The starting design is a nanobody that sits against a helix of the mitotic spindle assembly checkpoint protein MAD2B from Neoheterodontei.

Target: MNTGEINKTAVGSDIFAEFLETSIHLILYNRLLYPPGVFERRKKYNVPVQMCLHPDVNGYISKVIGGVKDMVARGDVSMVTMVVLDQAQNPLERFVFELGKPTENERDDQYMFRLEDALRAFLLKLSVADSLLKPLPEDCSWAVHVHTRESTADKFIQTQSVQDFTWVPADEKQTTLRNASLLPLKTADTALLKMQMFVEESSLKDQT

Starting design: EVQLVESGGGLVQAGGSLRLSCVASGIDLPLHLLAWYRQPPGNERDWVATIVGDRTVYADSVKGRFTVSRDNAKNTLYLQMNSLEPEDTATYYCWDFDYDIWGQGTLVTVSS

Predicted starting complex, target first:
């Protein structure tokens, strides 16, 4: 039987995965986690964005996104975060992508166009967040955490290492920021994707 | 209450220029994402340009001809439109992404 009809959950997970990948690369660029020279300009949703071309970094991101996409497609993910860590591995910033179940409202005839407008706005707000955040110290690192719906204890998972993409429990010291200020970016609720994005910034960055 | 009011539309000859204004009331936050959209007669509303902070992004069809700017002291968004073409004929709307509100629009007609 022809499968020309679109599965909204699968389309939603594909779209989120692409958006998340774009966002990670953009955050790496905007927050200066890698030298600007390893990035190349691209366009997504008619917005200039940056893509890291370093094979190891790009390869790692692609593998993480693949795992996240599979988990999202199964309905297993409530939240994905990108955490920025100082040299002592203290979390300084968390870029939070919180997922909900899309509204299945009846009169959503042009949801693809409304979704594209929302994704464009998310990327633009993310780009501006850089000017709202305090500078990072030198030599920060980063990780991606996934909060699964199968975890009843607010458990986050991450890949074991940059060379081993087995998913293991995340370091609990890095999954929350104490005394963090919150920078809300946007919430969108469309037929394909319900998402809230915000940034948490640690008070540890006030040490200048 | 947040309110957006556009003005500055009118009739202009091809090749001419217009400057549109969007006055925002009730917004104290300079970091709102603001955008211009346009709706040509009988067509859907199209994105034109966005400004947030000091960053601007343009649709390909207007890049190089249109410039968006913001005067934070007057809480006003501007769209400078140069080298106007008949295809630019539309009702122009400003939009605040953060509050998801629209102005009532201002009509621009470009005659050949």
């Amino acid at each position: 039987m022809n499968t020309g009809e679109i599965n909204k959950t699968a389309v939603g997970s594909d779209i989120f995965a692409e958006f998340l990948e774009t966002s990670i690369h953009l955050i790496l660029y905007n927050r200066l986690l890698y030298p600007p020279g390893v990035f190349e300009r691209r366009k997504k949703y008619n917005v200039p964005v940056q893509m890291c071309l370093h094979p190891d970094v790009n390869g790692y991101i692609s593998k993480v996104i693949g795992g996240v996409k599979d988990m999202v497609a199964r309905g297993d993910v409530s939240m994905v975060t990108m955490v920025v860590l100082d040299q002592a591995q203290n979390p300084l910033e968390r870029f939070v992508f919180e997922l909900g179940k899309p509204t299945e409202n009846e009169r959503d005839d042009q949801y693809m166009f409304r979704l594209e407008d929302a994704l464009r706005a998310f990327l633009l707000k993310l780009s501006v967040a850089d000017s709202l955040l305090k500078p990072l110290p030198e030599d920060c690192s980063w990780a991606v955490h996934v909060h699964t719906r199968e975890s009843t204890a607010d458990k986050f998972i991450q890949t074991q290492s940059v060379q081993d993409f087995t998913w293991v429990p995340a370091d609990e010291k890095q999954t929350t920021l104490r005394n963090a200020s919150l920078l809300p970016l946007k919430t969108a609720d469309t037929a394909l994707l319900k998402m809230q994005m915000f940034v948490e910034e640690s008070s540890l960055k006030d040490q200048t | 209450e947040v309110q957006l009011v556009e003005s500055g539309g009118g009739l202009v000859q091809a090749g001419g220029s217009l400057r549109l204004s969007c006055v925002a009331s009730g917004i104290d936050l300079p970091l709102h994402l603001l955008a211009w959209y346009r709706q040509p007669p009988g067509n859907e509303r199209d994105w034109v340009a966005t400004i947030v902070g000091d960053r601007t992004v343009y649709a390909d069809s207007v890049k190089g001809r249109f410039t968006v700017s913001r005067d934070n002291a007057k809480n006003t968004l501007y769209l400078q439109m140069n080298s106007l073409e008949p295809e630019d004929t539309a009702t122009y709307y400003c939009w605040d992404f953060d509050y998801d509100i629209w102005g009532q629009g201002t009509l621009v007609t470009v005659s050949s």

Numbering is sequential along each chain, not by antibody convention. Binder L33, T50, V52 and V57 gather around target L124, while binder F97 and D98 meet target K125. All structures and outcomes here are computed predictions, untested by experiment. Each step mutates the reference, meaning the best design so far.

## Step 1: D98E

Q: How should D98E rank against the reference?

A: Below it in predicted binding. Binder D98, in CDR3, forms a salt bridge with target K125, but the variant has no reliable pose. Glutamate keeps the charge, so its extra length may be the problem.

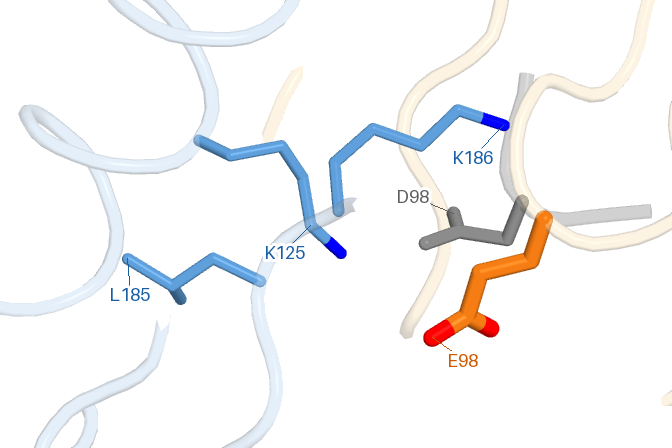
D98E overlaid on the reference pose, with the old side chain gray, the new orange, and target K125, L185 and K186 blue. In every panel, a dashed line is a polar contact in that particular model; a bond that most other predictions lack is treated as absent in the text.

## Step 2: V52K

Q: Does V52K raise, lower or preserve binding?

A: It lowers predicted binding. In CDR2, V52 rests against target L124 and V128. With lysine the binder cannot be placed confidently, plausibly because a charge suits this hydrophobic patch poorly.

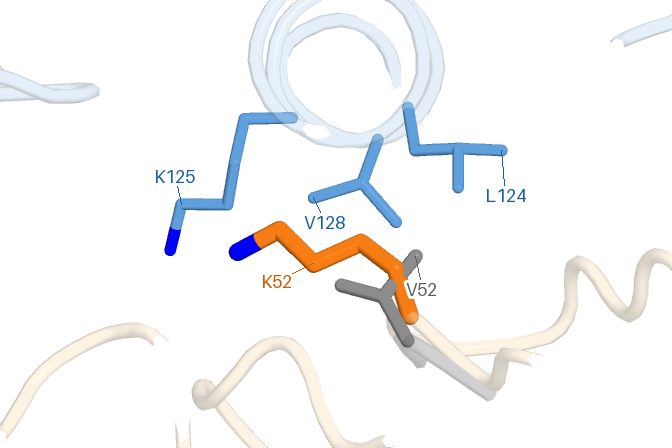
V52K overlaid on the reference pose, beside target L124, K125 and V128.

## Step 3: L31D

Q: Is L31D likely to reinforce the interaction?

A: No, it is predicted to undermine it. In CDR1, L31 touches target L132 and makes a backbone hydrogen bond to target K125. Aspartate leaves the pose uncertain, probably because it cannot replace leucine's nonpolar contact.

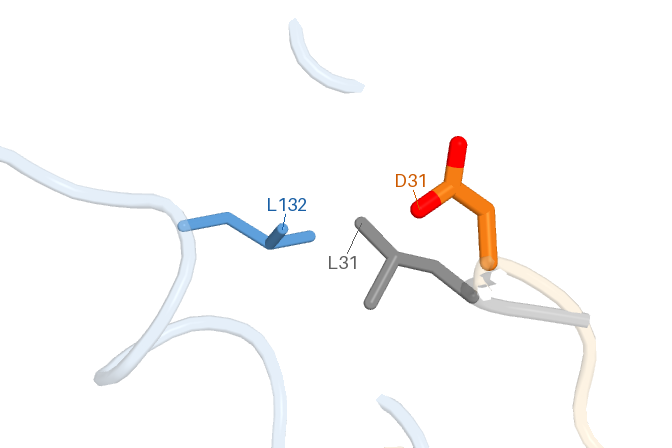
L31D overlaid on the reference pose, beside target L132.

## Step 4: F97A

Q: What is the call on F97A: keep, cut or indifferent?

A: Cut; predicted binding worsens. In CDR3, F97 lies against target A121, K125 and K186, with a backbone hydrogen bond to the last. No dependable pose emerges with alanine, which presumably gives up contact and offers nothing in return.

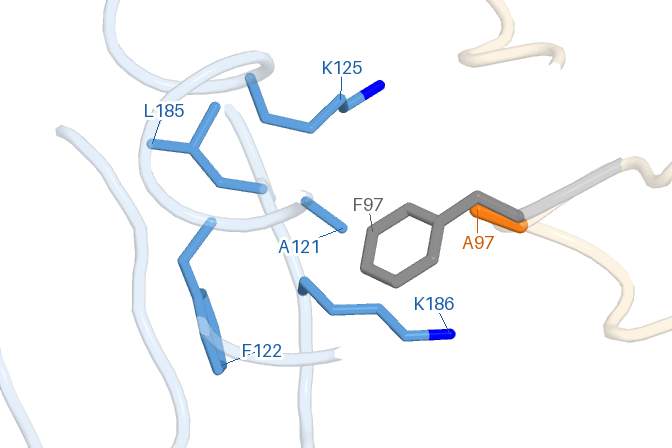
F97A overlaid on the reference pose, near target A121, K125 and K186.

## Step 5: R55T

Q: Any binding penalty from R55T?

A: None; it is a predicted bonus, and R55T enters the reference. In CDR2, R55 leans on target S127 and hydrogen-bonds to its backbone, whereas T55 only grazes target L124. The pose shifts, but these contacts alone do not explain the gain.

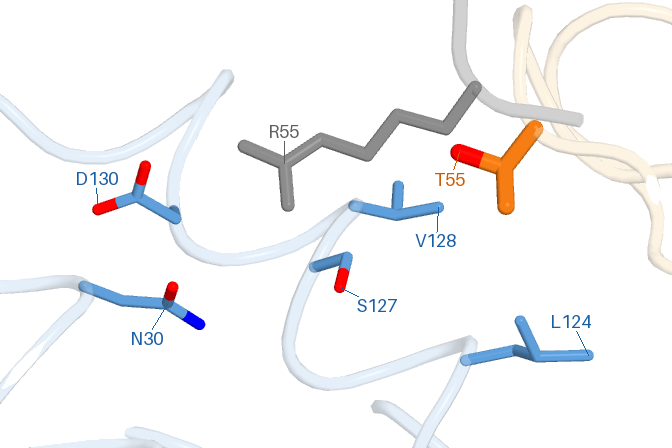
R55T with target L124, S127 and V128.

## Step 6: L33I

Q: Where does L33I rank against the reference?

A: Far below it in predicted binding. In CDR1, L33 nestles among target A121, L124 and K125, and the variant has no convincing placement. Isoleucine is similarly hydrophobic but branches nearer the backbone, suggesting that shape matters here.

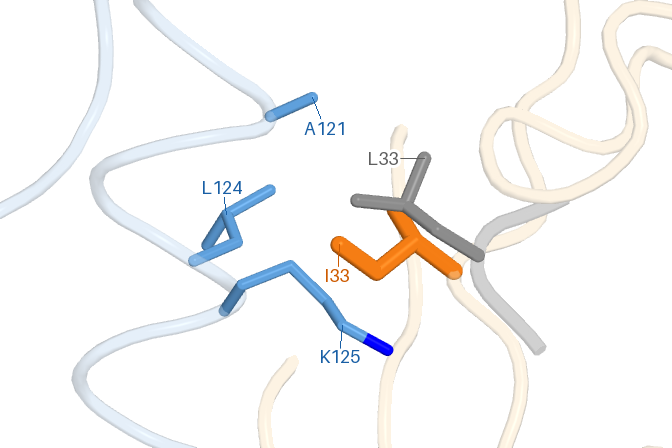
L33I with target A121, L124 and K125.

## Step 7: L33R

Q: Is binding raised, lowered or preserved by L33R?

A: Sharply lowered, the prediction says. Leucine's fit against the target helix gives way to an uncertain pose. Arginine is probably too long for the site, and would bring positive charge near target K125.

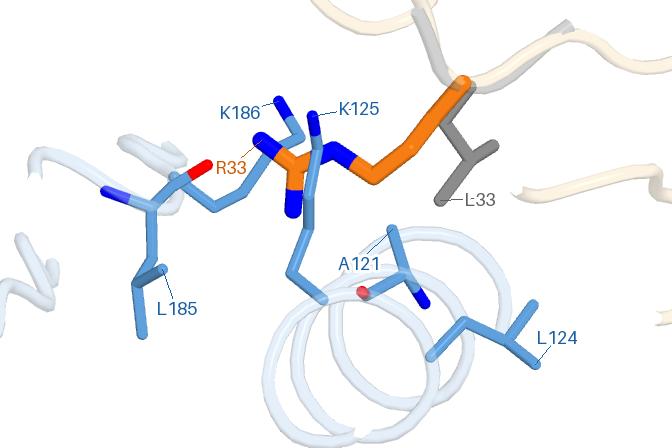
L33R overlaid on the reference pose, near target A121, L124 and K125.

## Step 8: H32Y

Q: Should H32Y reinforce the interaction?

A: No, it is expected to weaken it. In CDR1, H32 brushes target K125, while tyrosine finds no lasting contact. Elsewhere, binder D60 loses a hydrogen bond to target N46, so the cost may be indirect.

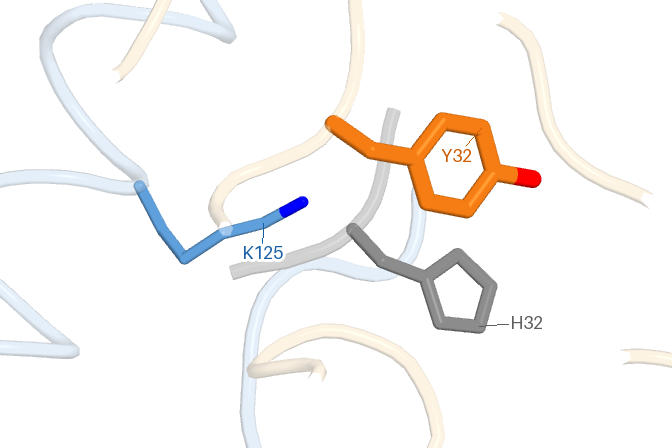
H32Y with target K125.

## Step 9: V52L and G53A

Q: Keep, cut or indifferent on V52L with G53A?

A: Cut; modelled binding worsens greatly. In CDR2, V52 contacts target L124 and V128, while G53 has no steady partner. The variant lacks a trustworthy pose. Leucine might crowd the helix or alanine might strain the loop, but their effects cannot be separated.

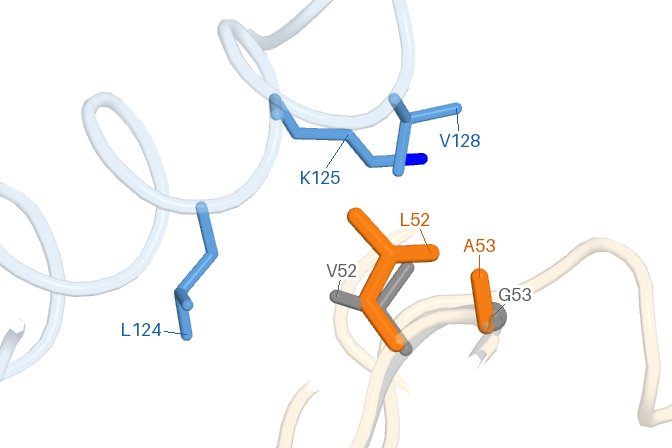
V52L and G53A overlaid on the reference pose, beside target L124, K125 and V128.

## Step 10: T55P

Q: Does T55P carry a binding penalty?

A: Yes, a large predicted one. Binder T55 has little contact with target L124 to lose, yet proline leaves the pose unresolved. Its constrained backbone and missing amide hydrogen may distort CDR2.

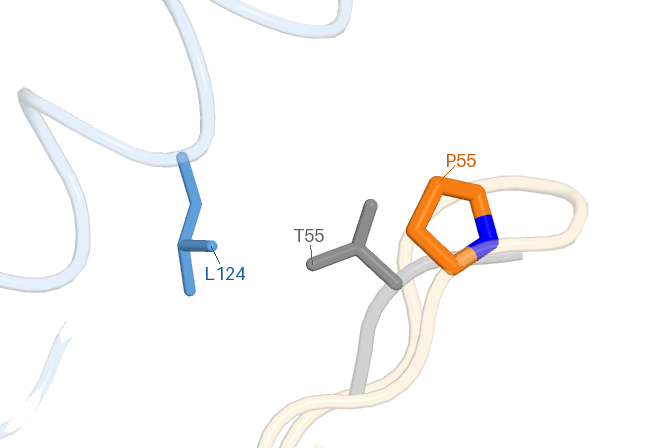
T55P with target L124.

## Step 11: F97Y and D100W

Q: How does F97Y with D100W rank against the reference?

A: Far below it in computed binding. In CDR3, F97 contacts target A121 and K186, and D100 skims target R114. The variant cannot be positioned reliably. Added bulk or the lost negative charge could be responsible, and neither mutation can be singled out.

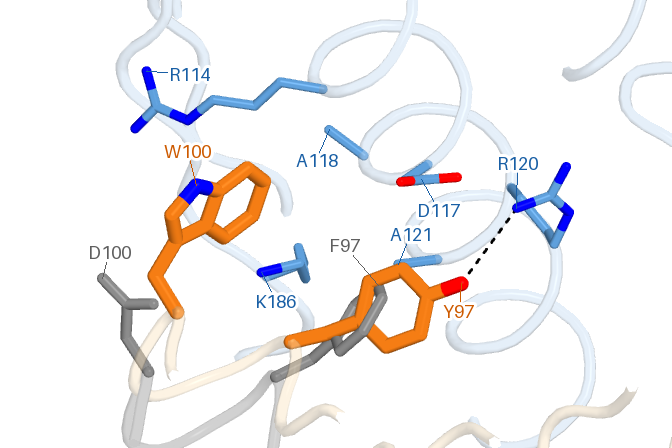
F97Y and D100W with target R114, A121 and K186.

## Step 12: V57I

Q: Does V57I raise, lower or preserve binding?

A: It lowers predicted binding. In CDR2, V57 touches target L124, and isoleucine reaches target R120 as well. However, the hydrogen bond from binder D60 to target N46 disappears, suggesting that the added bulk disturbs the neighbouring fit.

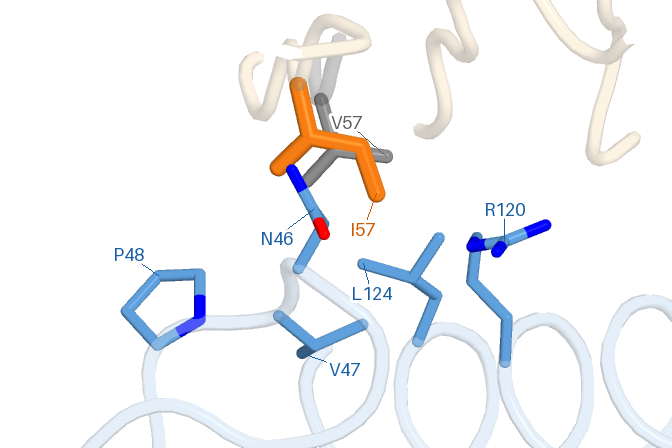
V57I with target N46, R120 and L124.

## Step 13: V57W

Q: Is the interaction likely to be reinforced by V57W?

A: No, it is predicted to be badly undermined. Valine fits beside target L124, whereas tryptophan yields no credible pose. Together with the isoleucine result, this suggests limited room at binder position 57.

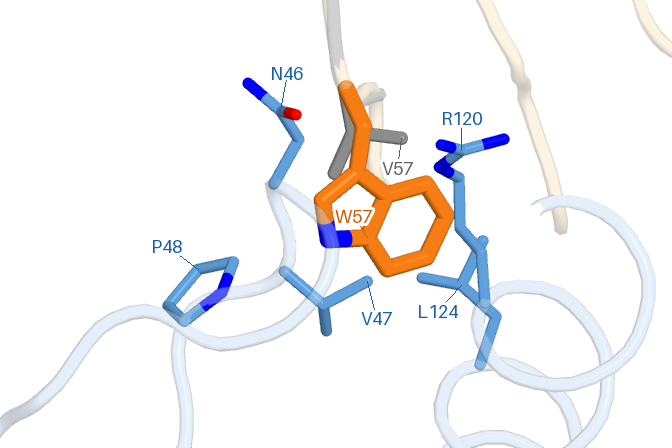
V57W overlaid on the reference pose, near target N46, R120 and L124.

## Step 14: F97D

Q: What is the call on F97D: keep, cut or indifferent?

A: Keep; predicted binding improves greatly, and F97D joins R55T in the reference. Phenylalanine's packing against target A121 and K186 is replaced by salt bridges to target K125 and K186. The pose shifts: binder D46 gains a salt bridge with target R114, and binder L31 loses its backbone hydrogen bond to target K125. Since alanine fares worse than phenylalanine in the starting design, the benefit probably comes from charge pairing rather than smaller size.

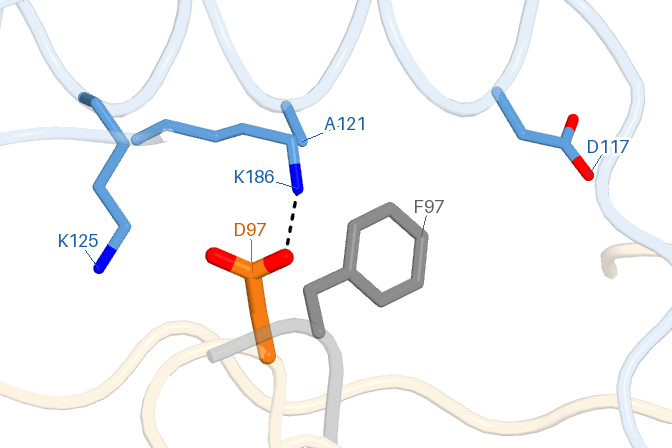
F97D with target A121, K125 and K186.

## Step 15: G53K and Y99N

Q: Any binding penalty from G53K with Y99N?

A: None; the prediction is a bonus, and both are carried forward. In CDR2, K53 touches and hydrogen-bonds to target S131, where glycine has no steady contact. Position 99, in CDR3, has no consistent partner before or after. Binder R45 gains a backbone hydrogen bond to target R114, while binder D60 loses its salt bridge with target K43. Lysine's reach is a plausible explanation, but neither mutation is tested alone.

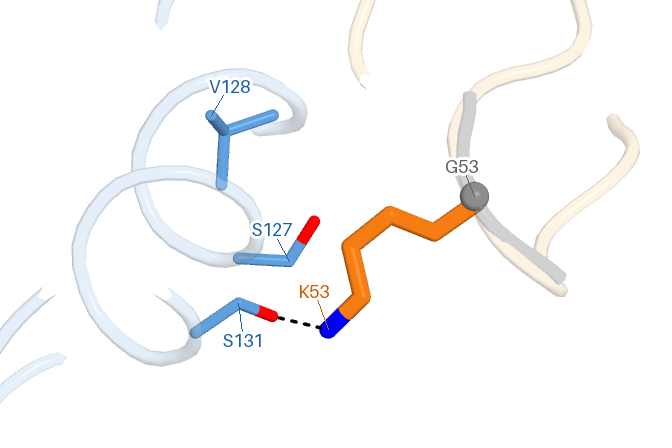
G53K with target S127, V128 and S131.

## What the target wants

The best design carries G53K, R55T, F97D and Y99N, and its predicted binding is far better than the starting design's.

Final design: EVQLVESGGGLVQAGGSLRLSCVASGIDLPLHLLAWYRQPPGNERDWVATIVKDTTVYADSVKGRFTVSRDNAKNTLYLQMNSLEPEDTATYYCWDDDNDIWGQGTLVTVSS

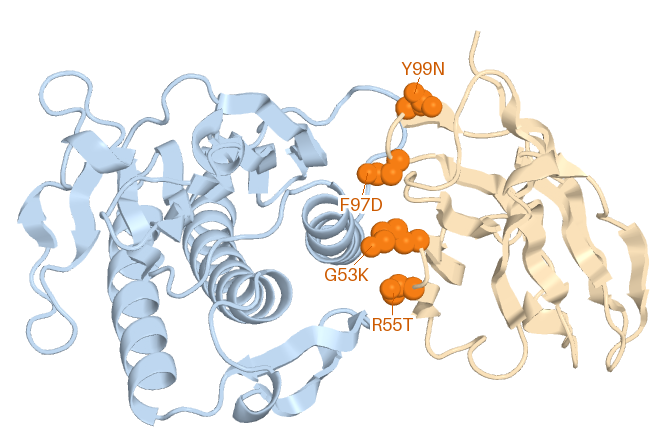
The final complex, with the target pale blue, the binder pale orange and the side chains that differ from the start as orange spheres.

The predictions favor a closely fitted hydrophobic centre: binder L33 against target A121, L124 and K125, compact T50 and V52 against target L124, and L31 against target L132. Beside it they favor short acidic side chains, with binder D97 pairing with target K125 and K186, and D98 with target K125. In CDR2 they prefer threonine at 55 and valine at 57, and support lysine at 53 when accompanied by Y99N.

The confidently modelled final interface also uses positions that no step mutates. Binder aromatics Y37, W95 and W102 cover target F113, binder E44 and D46 pair with target R114, and binder W47, Y58 and D60 hold target N46.

The predictions argue against charge at binder positions 31, 33 and 52, altered branching at 33, tyrosine at 32, proline at 55, extra bulk at 57, alanine at 97 and a longer acid at 98.